# A minibinder against a DJ-1/PfpI domain protein

The binder covers a surface of helices, short strands and loops on a DJ-1/PfpI domain-containing protein from Faecalibaculum rodentium. The surface is largely charged and mostly acidic, with a few arginines and small hydrophobic patches. The binder, 68 residues long, meets it with a β-sheet.

Target sequence: MNTTDTKTAAILLAPGFEEIEALTPFDLLRRAGIDTTLVSVENKTGCTGTMGLEVTGLTPMKDYDFTKADALIIPGGPGYEVLEQNQEVTDLIQSFGRDKTLGAICAGSSIPGKLGLYKDRDYTVVPDLNGDFGGTFEKVHAVISGNIVTGISVGGAFEFALDLIRVLKSPEAADDIARATCWTL

Starting binder: MKIEKIKIPIESEEDYKEFIEDLEEYLKKYFKRRKLETGDIIFVSEKTTYFVKRRPGYVTIYIFTKEN

The predicted pose of the binder on its target:
Amino acid sequence: MNTTDTKTAAILLAPGFEEIEALTPFDLLRRAGIDTTLVSVENKTGCTGTMGLEVTGLTPMKDYDFTKADALIIPGGPGYEVLEQNQEVTDLIQSFGRDKTLGAICAGSSIPGKLGLYKDRDYTVVPDLNGDFGGTFEKVHAVISGNIVTGISVGGAFEFALDLIRVLKSPEAADDIARATCWTL
Amino acid sequence: MKIEKIKIPIESEEDYKEFIEDLEEYLKKYFKRRKLETGDIIFVSEKTTYFVKRRPGYVTIYIFTKEN
């Protein structure tokens, strides 16, 4: 339990991002009092998801101060290819996976895997993009491995977000959000 | 916050219930059990929380320890 500080998170969006995988952690982390920002890797203020939803009000990546963020969150969708081909993004993923909190879901979870961040760790990823990542693949909705949280796909987005809250705040904080959102009756 | 993890194979509903009862008996001196709204179970002490999540075929126990 932190005594004073608000936790901060950045969700990286590229064209073709998966709407549920990005917006579920955006919504749930904010409910938990985590200052969560949608960040455009293309340095724009808008982005269109893989299902055609246009989101505006994004912070351009060049204008976001990642040194003050506690967590970096990588959604899936076809946009994961834009993310993994961007050196600044892959450098951020390595830095947060090493020193801070990293969340990655679905195809987005394949990126830290390819970077070696799952070595000797449990993880999950959309099965079609699983690989030889040096860790233990778990076919479950979401996995906590110390400072790294992974989600399997769209169907795991809610548990992925709750696990992020558990890591950034506490199991009790995540339970409050699960109750407030009627996750279990 | 330091987070550790233990995975324990648990095949049947009966084995799961026995495991939870044994865990509670082992921890009861220093921990209080709470059932969360998610259906998951936690055992809470001043510094440490055991968060128990049931998976197909096994149980994962996350151990959250507060750092000084």
């Amino acid at each position: 339990m932190n005594t004073t500080d608000t936790k901060t998170a950045a969700i990286l969006l590229a064209p073709g991002f998966e709407e549920i995988e990005a917006l579920t952690p955006f919504d749930l982390l904010r409910r938990a009092g985590i200052d969560t920002t949608l960040v455009s890797v293309e340095n724009k203020t808008g982005c269109t998801g893989t299902m055609g939803l246009e989101v505006t009000g994004l912070t351009p990546m060049k204008d976001y101060d990642f040194t003050k963020a506690d967590a970096l969150i990588i959604p899936g969708g076809p946009g994961y290819e834009v993310l993994e081909q961007n050196q600044e993004v892959t450098d951020l993923i390595q830095s947060f996976g090493r020193d801070k909190t990293l969340g990655a879901i679905c195809a987005g979870s394949s990126i830290p895997g390819k970077l070696g961040l799952y070595k000797d760790r449990d993880y999950t990823v959309v099965p079609d993009l699983n690989g030889d990542f040096g860790g233990t693949f778990e076919k479950v909705h979401a996995v906590i491995s110390g400072n790294i949280v992974t989600g399997i796909s769209v169907g795991g987005a809610f548990e992925f977000a709750l696990d992020l809250i558990r890591v950034l705040k506490s199991p009790e904080a995540a339970d409050d959000i699960a109750r407030a959102t009627c996750w279990t009756l | 916050m330091k987070i550790e993890k233990i995975k324990i194979p648990i095949e049947s509903e009966e084995d799961y219930k026995e495991f939870i009862e044994d865990l509670e008996e082992y921890l009861k001196k220093y921990f209080k059990r709470r059932k969360l709204e998610t259906g998951d179970i936690i055992f809470v002490s001043e510094k440490t929380t055991y968060f128990v999540k049931r998976r197909p075929g096994y149980v994962t126990i996350y151990i959250f320890t507060k750092e000084n």

All structures and binding outcomes here are computational estimates, and none has been measured. Each mutant is built on and compared with the reference, the best design so far. Every target residue discussed is numbered above 100, so lower numbers belong to the binder.

## 1. E37N/K53R

Carrying E37N/K53R, the binder is predicted to attach more firmly. On strand 2, Asn37 keeps the backbone hydrogen bonds to target Asp175 and Thr184 while removing a negative charge beside that aspartate. On strand 4, Arg53 forms a salt bridge with Asp163, whereas the lysine paired with Glu159. Either change could explain the gain, which comes despite Tyr62 losing a hydrogen bond to Ile144. This mutant becomes the reference.

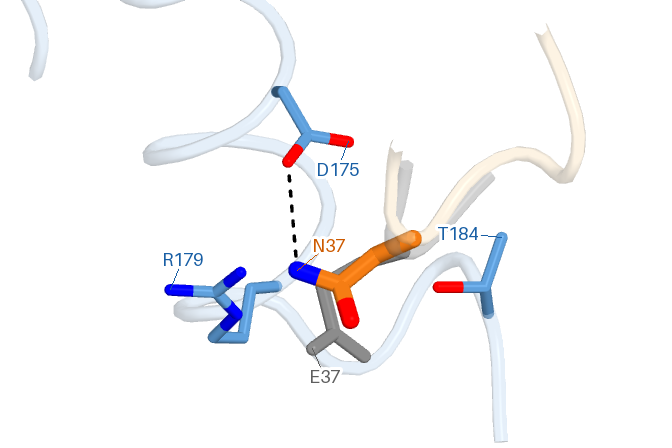
E37N near target Asp175, Arg179 and Thr184, with the old side chain gray, the new one orange and target residues blue. Here and below, any dashes link polar atoms that lie close in one sampled model; the text follows the consensus of the predictions, so the two can differ.

## 2. K5H/K35R

When K5H/K35R is introduced, predicted binding improves. Lys5, on strand 1, forms salt bridges with target Asp122 and Glu138; His5 instead hydrogen-bonds to Asp122 and rests against Ser145. Neither residue at position 35 makes a steady contact, so the reason for the gain is unclear. Both mutations are carried forward.

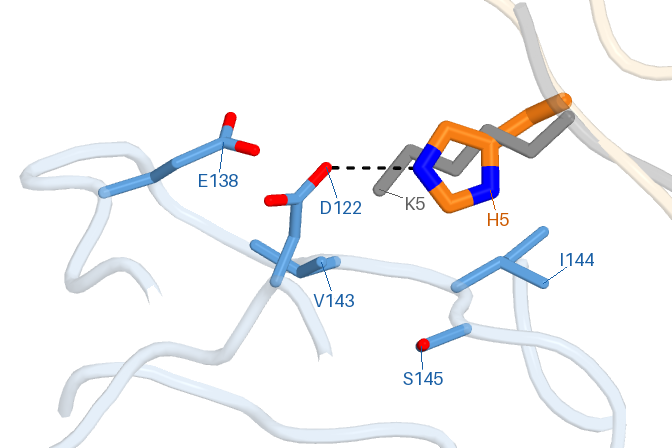
K5H with target Asp122, Glu138, Val143, Ile144 and Ser145.

## 3. L36H/T49K

The computed effect of L36H/T49K is about neutral. Lys49, on strand 4, gains a salt bridge with target Glu172, which the threonine only grazes. However, His36 gives up most of the leucine's contact with Asp175, and Asn37 and Thr38 lose hydrogen bonds there. Gains and losses may cancel, and the reference stands.

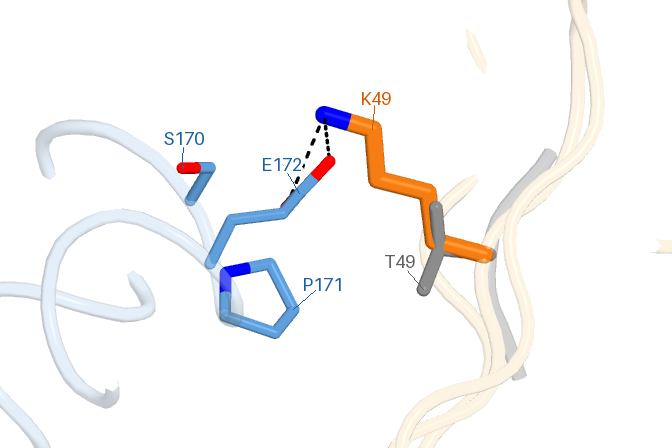
T49K with target Ser170, Pro171 and Glu172.

## 4. R53N

In silico, the affinity of R53N falls far below that of the reference. Arg53 by now bridges both Glu159 and Asp163 on the target, while the short, neutral asparagine makes no steady contact. Neighboring Arg55 also loses its bridge to Glu159. This single mutation suggests that the acidic pair needs a long, positive side chain, even with target Arg166 nearby. It is discarded.

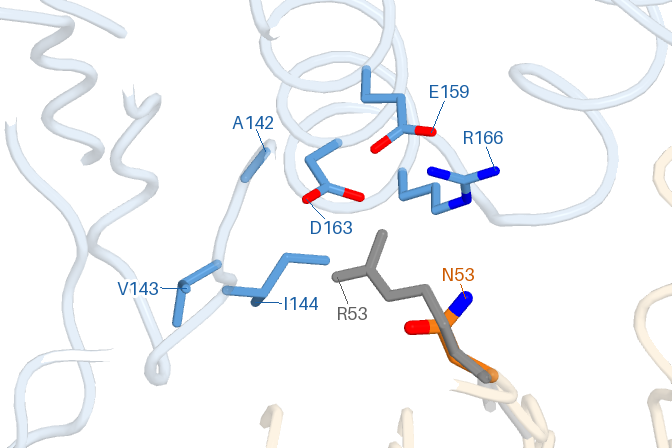
R53N with target Glu159, Asp163, Arg166 and the strand from Ala142 to Ile144.

## 5. I3T/Y62F

I3T/Y62F is predicted to be an affinity-reducing change. On strand 1, Ile3 touches target Gly146 and Val167, but the smaller, more polar threonine keeps only Gly146. On strand 5, Phe62 lies against Ile144 as the tyrosine does. Lost hydrophobic contact at position 3 is a plausible cause, although the missing hydroxyl could also matter. Neither mutation is kept.

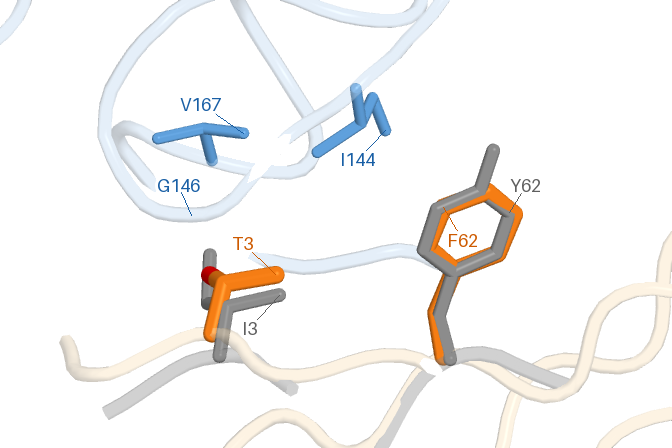
I3T and Y62F with target Ile144, Gly146 and Val167.

## 6. V44I

V44I leaves the modelled affinity essentially unchanged. The extra carbon on strand 3 turns a glancing touch on target Glu172 into packing, but nonpolar contact with a charged residue apparently earns little. The reference retains valine.

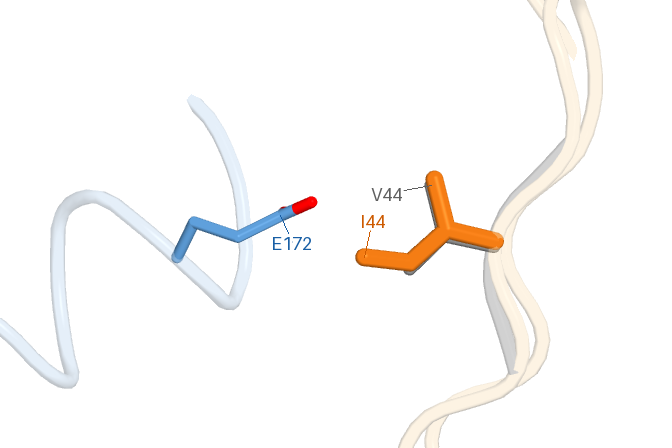
V44I beside target Glu172.

## 7. D40W/R55F

With D40W/R55F, the binder is expected to attach less firmly. Trp40, on strand 3, spreads over target Leu162, Arg166, Trp183 and Leu185, but sacrifices the aspartate's salt bridge to Arg166. Phe55 stays against Val140, losing the arginine's bridge to Glu159 and its hydrogen bond to the Ala142 backbone. The added packing seems not to repay these polar losses, and the mutant is dropped.

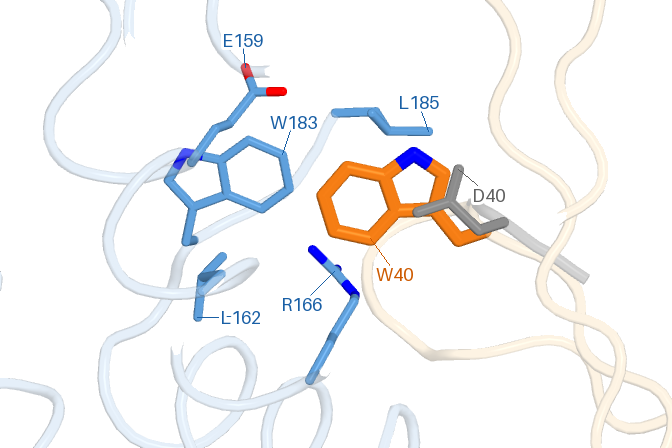
D40W with target Glu159, Leu162, Arg166, Trp183 and Leu185.

## 8. F51Y/R53Y

When F51Y/R53Y enters the reference, predicted binding declines. Tyr51, on strand 4, gains a hydrogen bond to target Arg166 but leaves Pro171. Tyr53 offers Glu159 a hydrogen bond in place of the arginine's salt bridges, and Arg55 again loses its own bridge. The result fits a need for charge at position 53, though Tyr51 may contribute. The reference is unchanged.

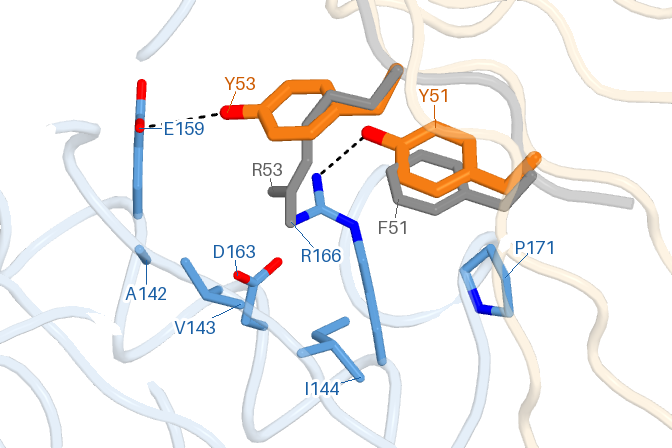
F51Y and R53Y with target Ile144, Glu159, Asp163, Arg166 and Pro171 among the surrounding residues.

## 9. R34A/L36T

The effect of R34A/L36T on computed binding is roughly neutral. Arg34, on strand 2, only brushes target Glu172, so alanine has little to lose, and Thr36 lies against Asp175 as leucine does. Asn37 shifts its contacts from Asp175 to Ala178. The reference stays.

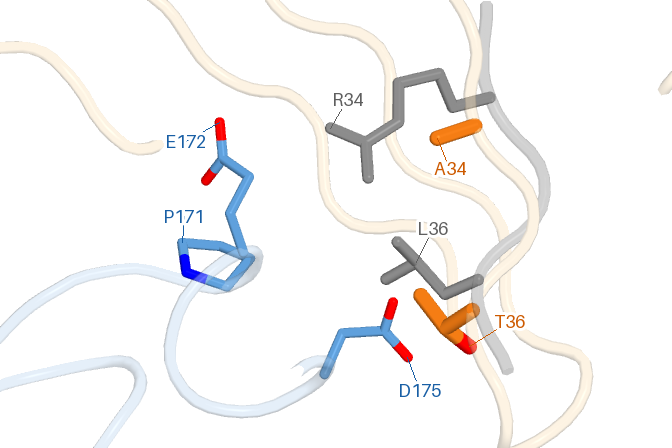
R34A and L36T with target Pro171, Glu172 and Asp175.

## 10. L36E

In silico, L36E improves on the affinity of the reference. Position 36 stops packing against target Asp175 and makes a backbone hydrogen bond to Arg179. Binder Arg33 and Arg35 both gain salt bridges to Glu172, while Asn37 and Thr38 lose backbone bonds to Asp175. Since the glutamate forms no salt bridge itself, it may help by resettling strand 2 so that these arginines engage, which neither histidine nor threonine achieves. This is the new reference.

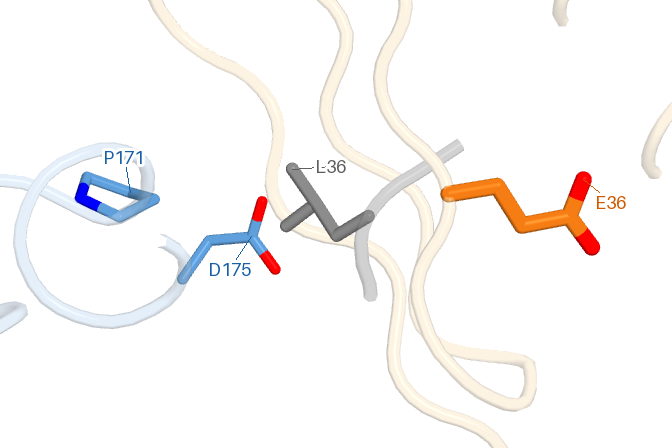
L36E with target Pro171 and Asp175.

## 11. R33Y/F64T

R33Y/F64T is modelled as a strongly affinity-reducing change. Tyr33 replaces a salt bridge to target Glu172 with a hydrogen bond and packing. On strand 5, Phe64 covers Arg166 and Pro171, whereas threonine scarcely reaches the proline. The bridges from Arg35 to Glu172 and from Asp40 to Arg166 also disappear. Charge pairing and aromatic cover are lost together, so their shares cannot be separated. Both mutations are rejected.

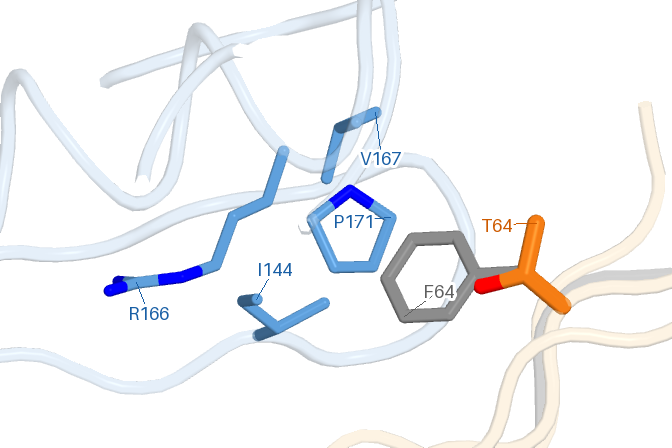
F64T with target Ile144, Arg166, Val167 and Pro171.

## 12. H5S/R55Q

H5S/R55Q lowers the predicted affinity. Ser5 loses the histidine's hold on target Asp122 and Ser145. Gln55, like phenylalanine earlier, keeps contact with Val140 but bonds to neither Glu159 nor Ala142, suggesting that packing alone is insufficient here. Either loss could be responsible, and the reference stands.

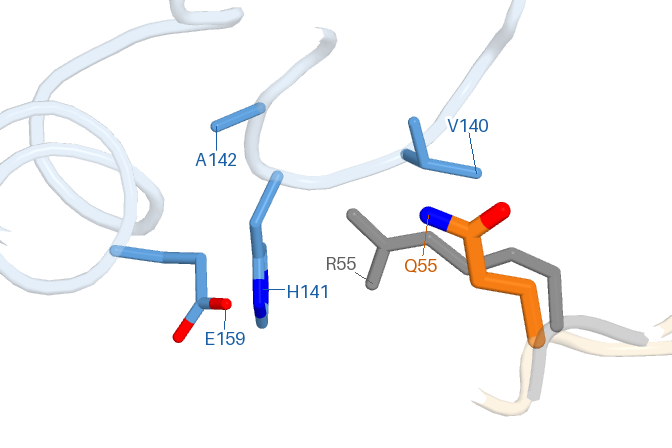
R55Q with target Val140, His141, Ala142 and Glu159.

## 13. I42F/R53K

Carrying I42F/R53K, the binder is expected to hold less firmly. Ile42, on strand 3, fits against target Pro171, Glu172 and Asp175; the bulkier phenylalanine touches only Asp175, and Arg35 loses its bridge to Glu172. Lys53 remains near the like-charged Arg166 but bridges neither Glu159 nor Asp163. Arginine's broad guanidinium group may span those acids better, although this double mutant cannot establish that. It is set aside.

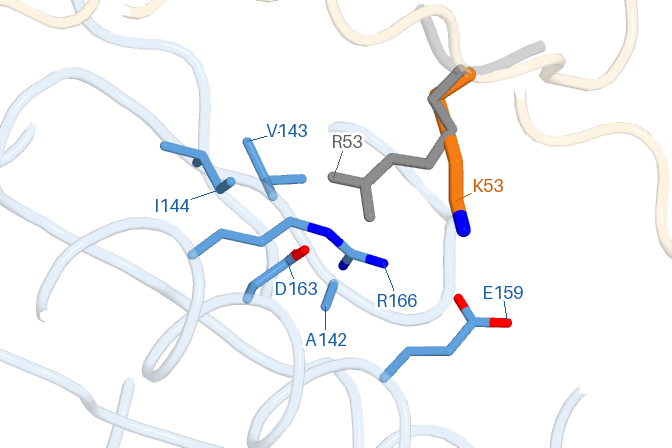
R53K with target Glu159, Asp163, Arg166 and the strand from Ala142 to Ile144.

## 14. K66E

When K66E is introduced, predicted binding holds steady. This binder loop position has no lasting target contact with either charge, which probably explains the indifference. The reference keeps lysine.

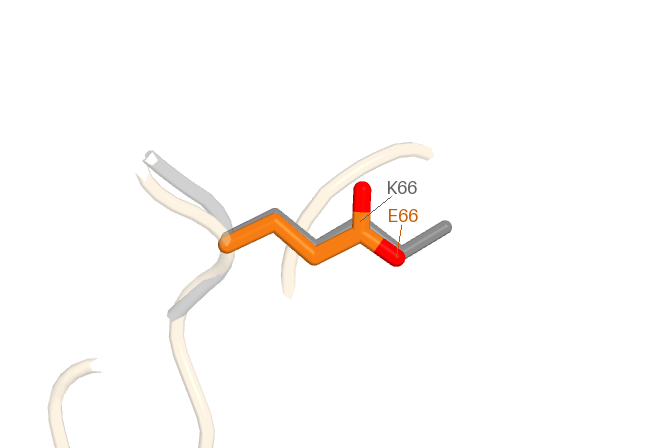
K66E, with no target residue close enough to be drawn.

## 15. R35K/F51L

The computed effect of R35K/F51L is a large reduction in binding. In the reference, Arg35 bridges target Glu172, Asp175 and Asp176; Lys35 makes only a backbone hydrogen bond to Arg179. Leu51 keeps contact with Arg166 but loses Pro171. Arg33 also loses its bridge, and Glu36 moves close to the like-charged Asp175. Two conservative-looking mutations thus appear to unsettle strand 2 as a whole, and neither is kept.

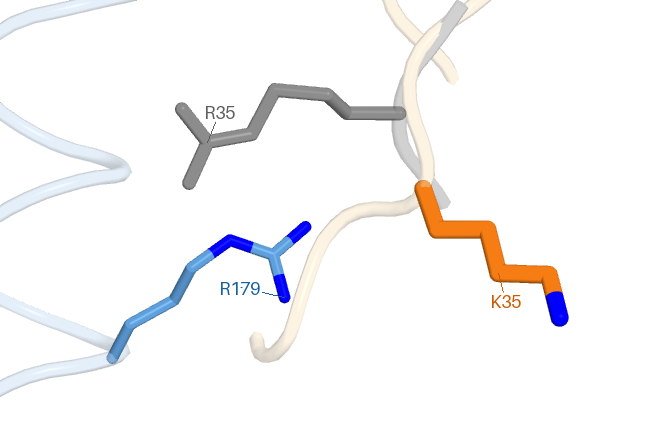
R35K with target Arg179, the old binder laid onto the new pose.

## What the target wants

The best design is mutant 10, which carries K5H/K35R/L36E/E37N/K53R. It is predicted to bind far better than the starting design, with a confidently modelled interface.

Final binder: MKIEHIKIPIESEEDYKEFIEDLEEYLKKYFKRRRENTGDIIFVSEKTTYFVRRRPGYVTIYIFTKEN

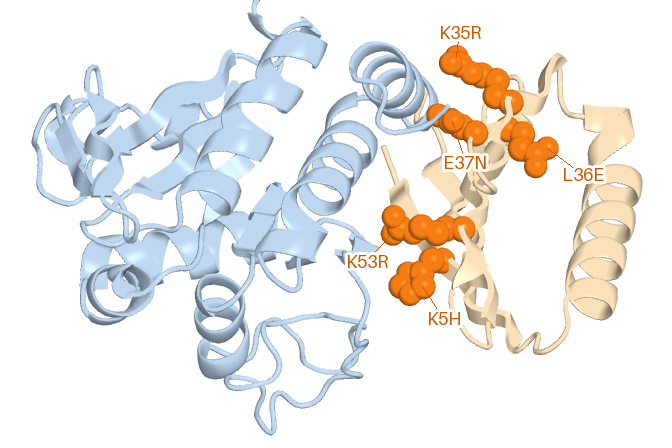
The final complex, with the target pale blue, the binder pale orange and side chains that differ from the start as orange spheres.

The predictions favor arginines facing the target's acidic clusters: binder positions 53 and 55 at Glu159 and Asp163, and positions 33 and 35 around Glu172, Asp175 and Asp176. Arg53 has the clearest support, since a single mutation tests it. Glu36 and Asn37 accompany the favored arrangement of strand 2, Asp40 pairs with target Arg166, and His5 hydrogen-bonds to Asp122.

Among these polar contacts, the models favor fitted hydrophobic groups: Ile3 on target Val167, Ile42 on Pro171, and Phe51 and Phe64 over Arg166 and Pro171. Most of this evidence comes from double mutants, while positions 34, 44, 49 and 66 appear tolerant of the substitutions tried. The predictions argue against trading salt bridges for aromatic bulk or neutral polar groups, shrinking the hydrophobic side chains at positions 3, 51 and 64, and assuming that lysine can stand in for arginine.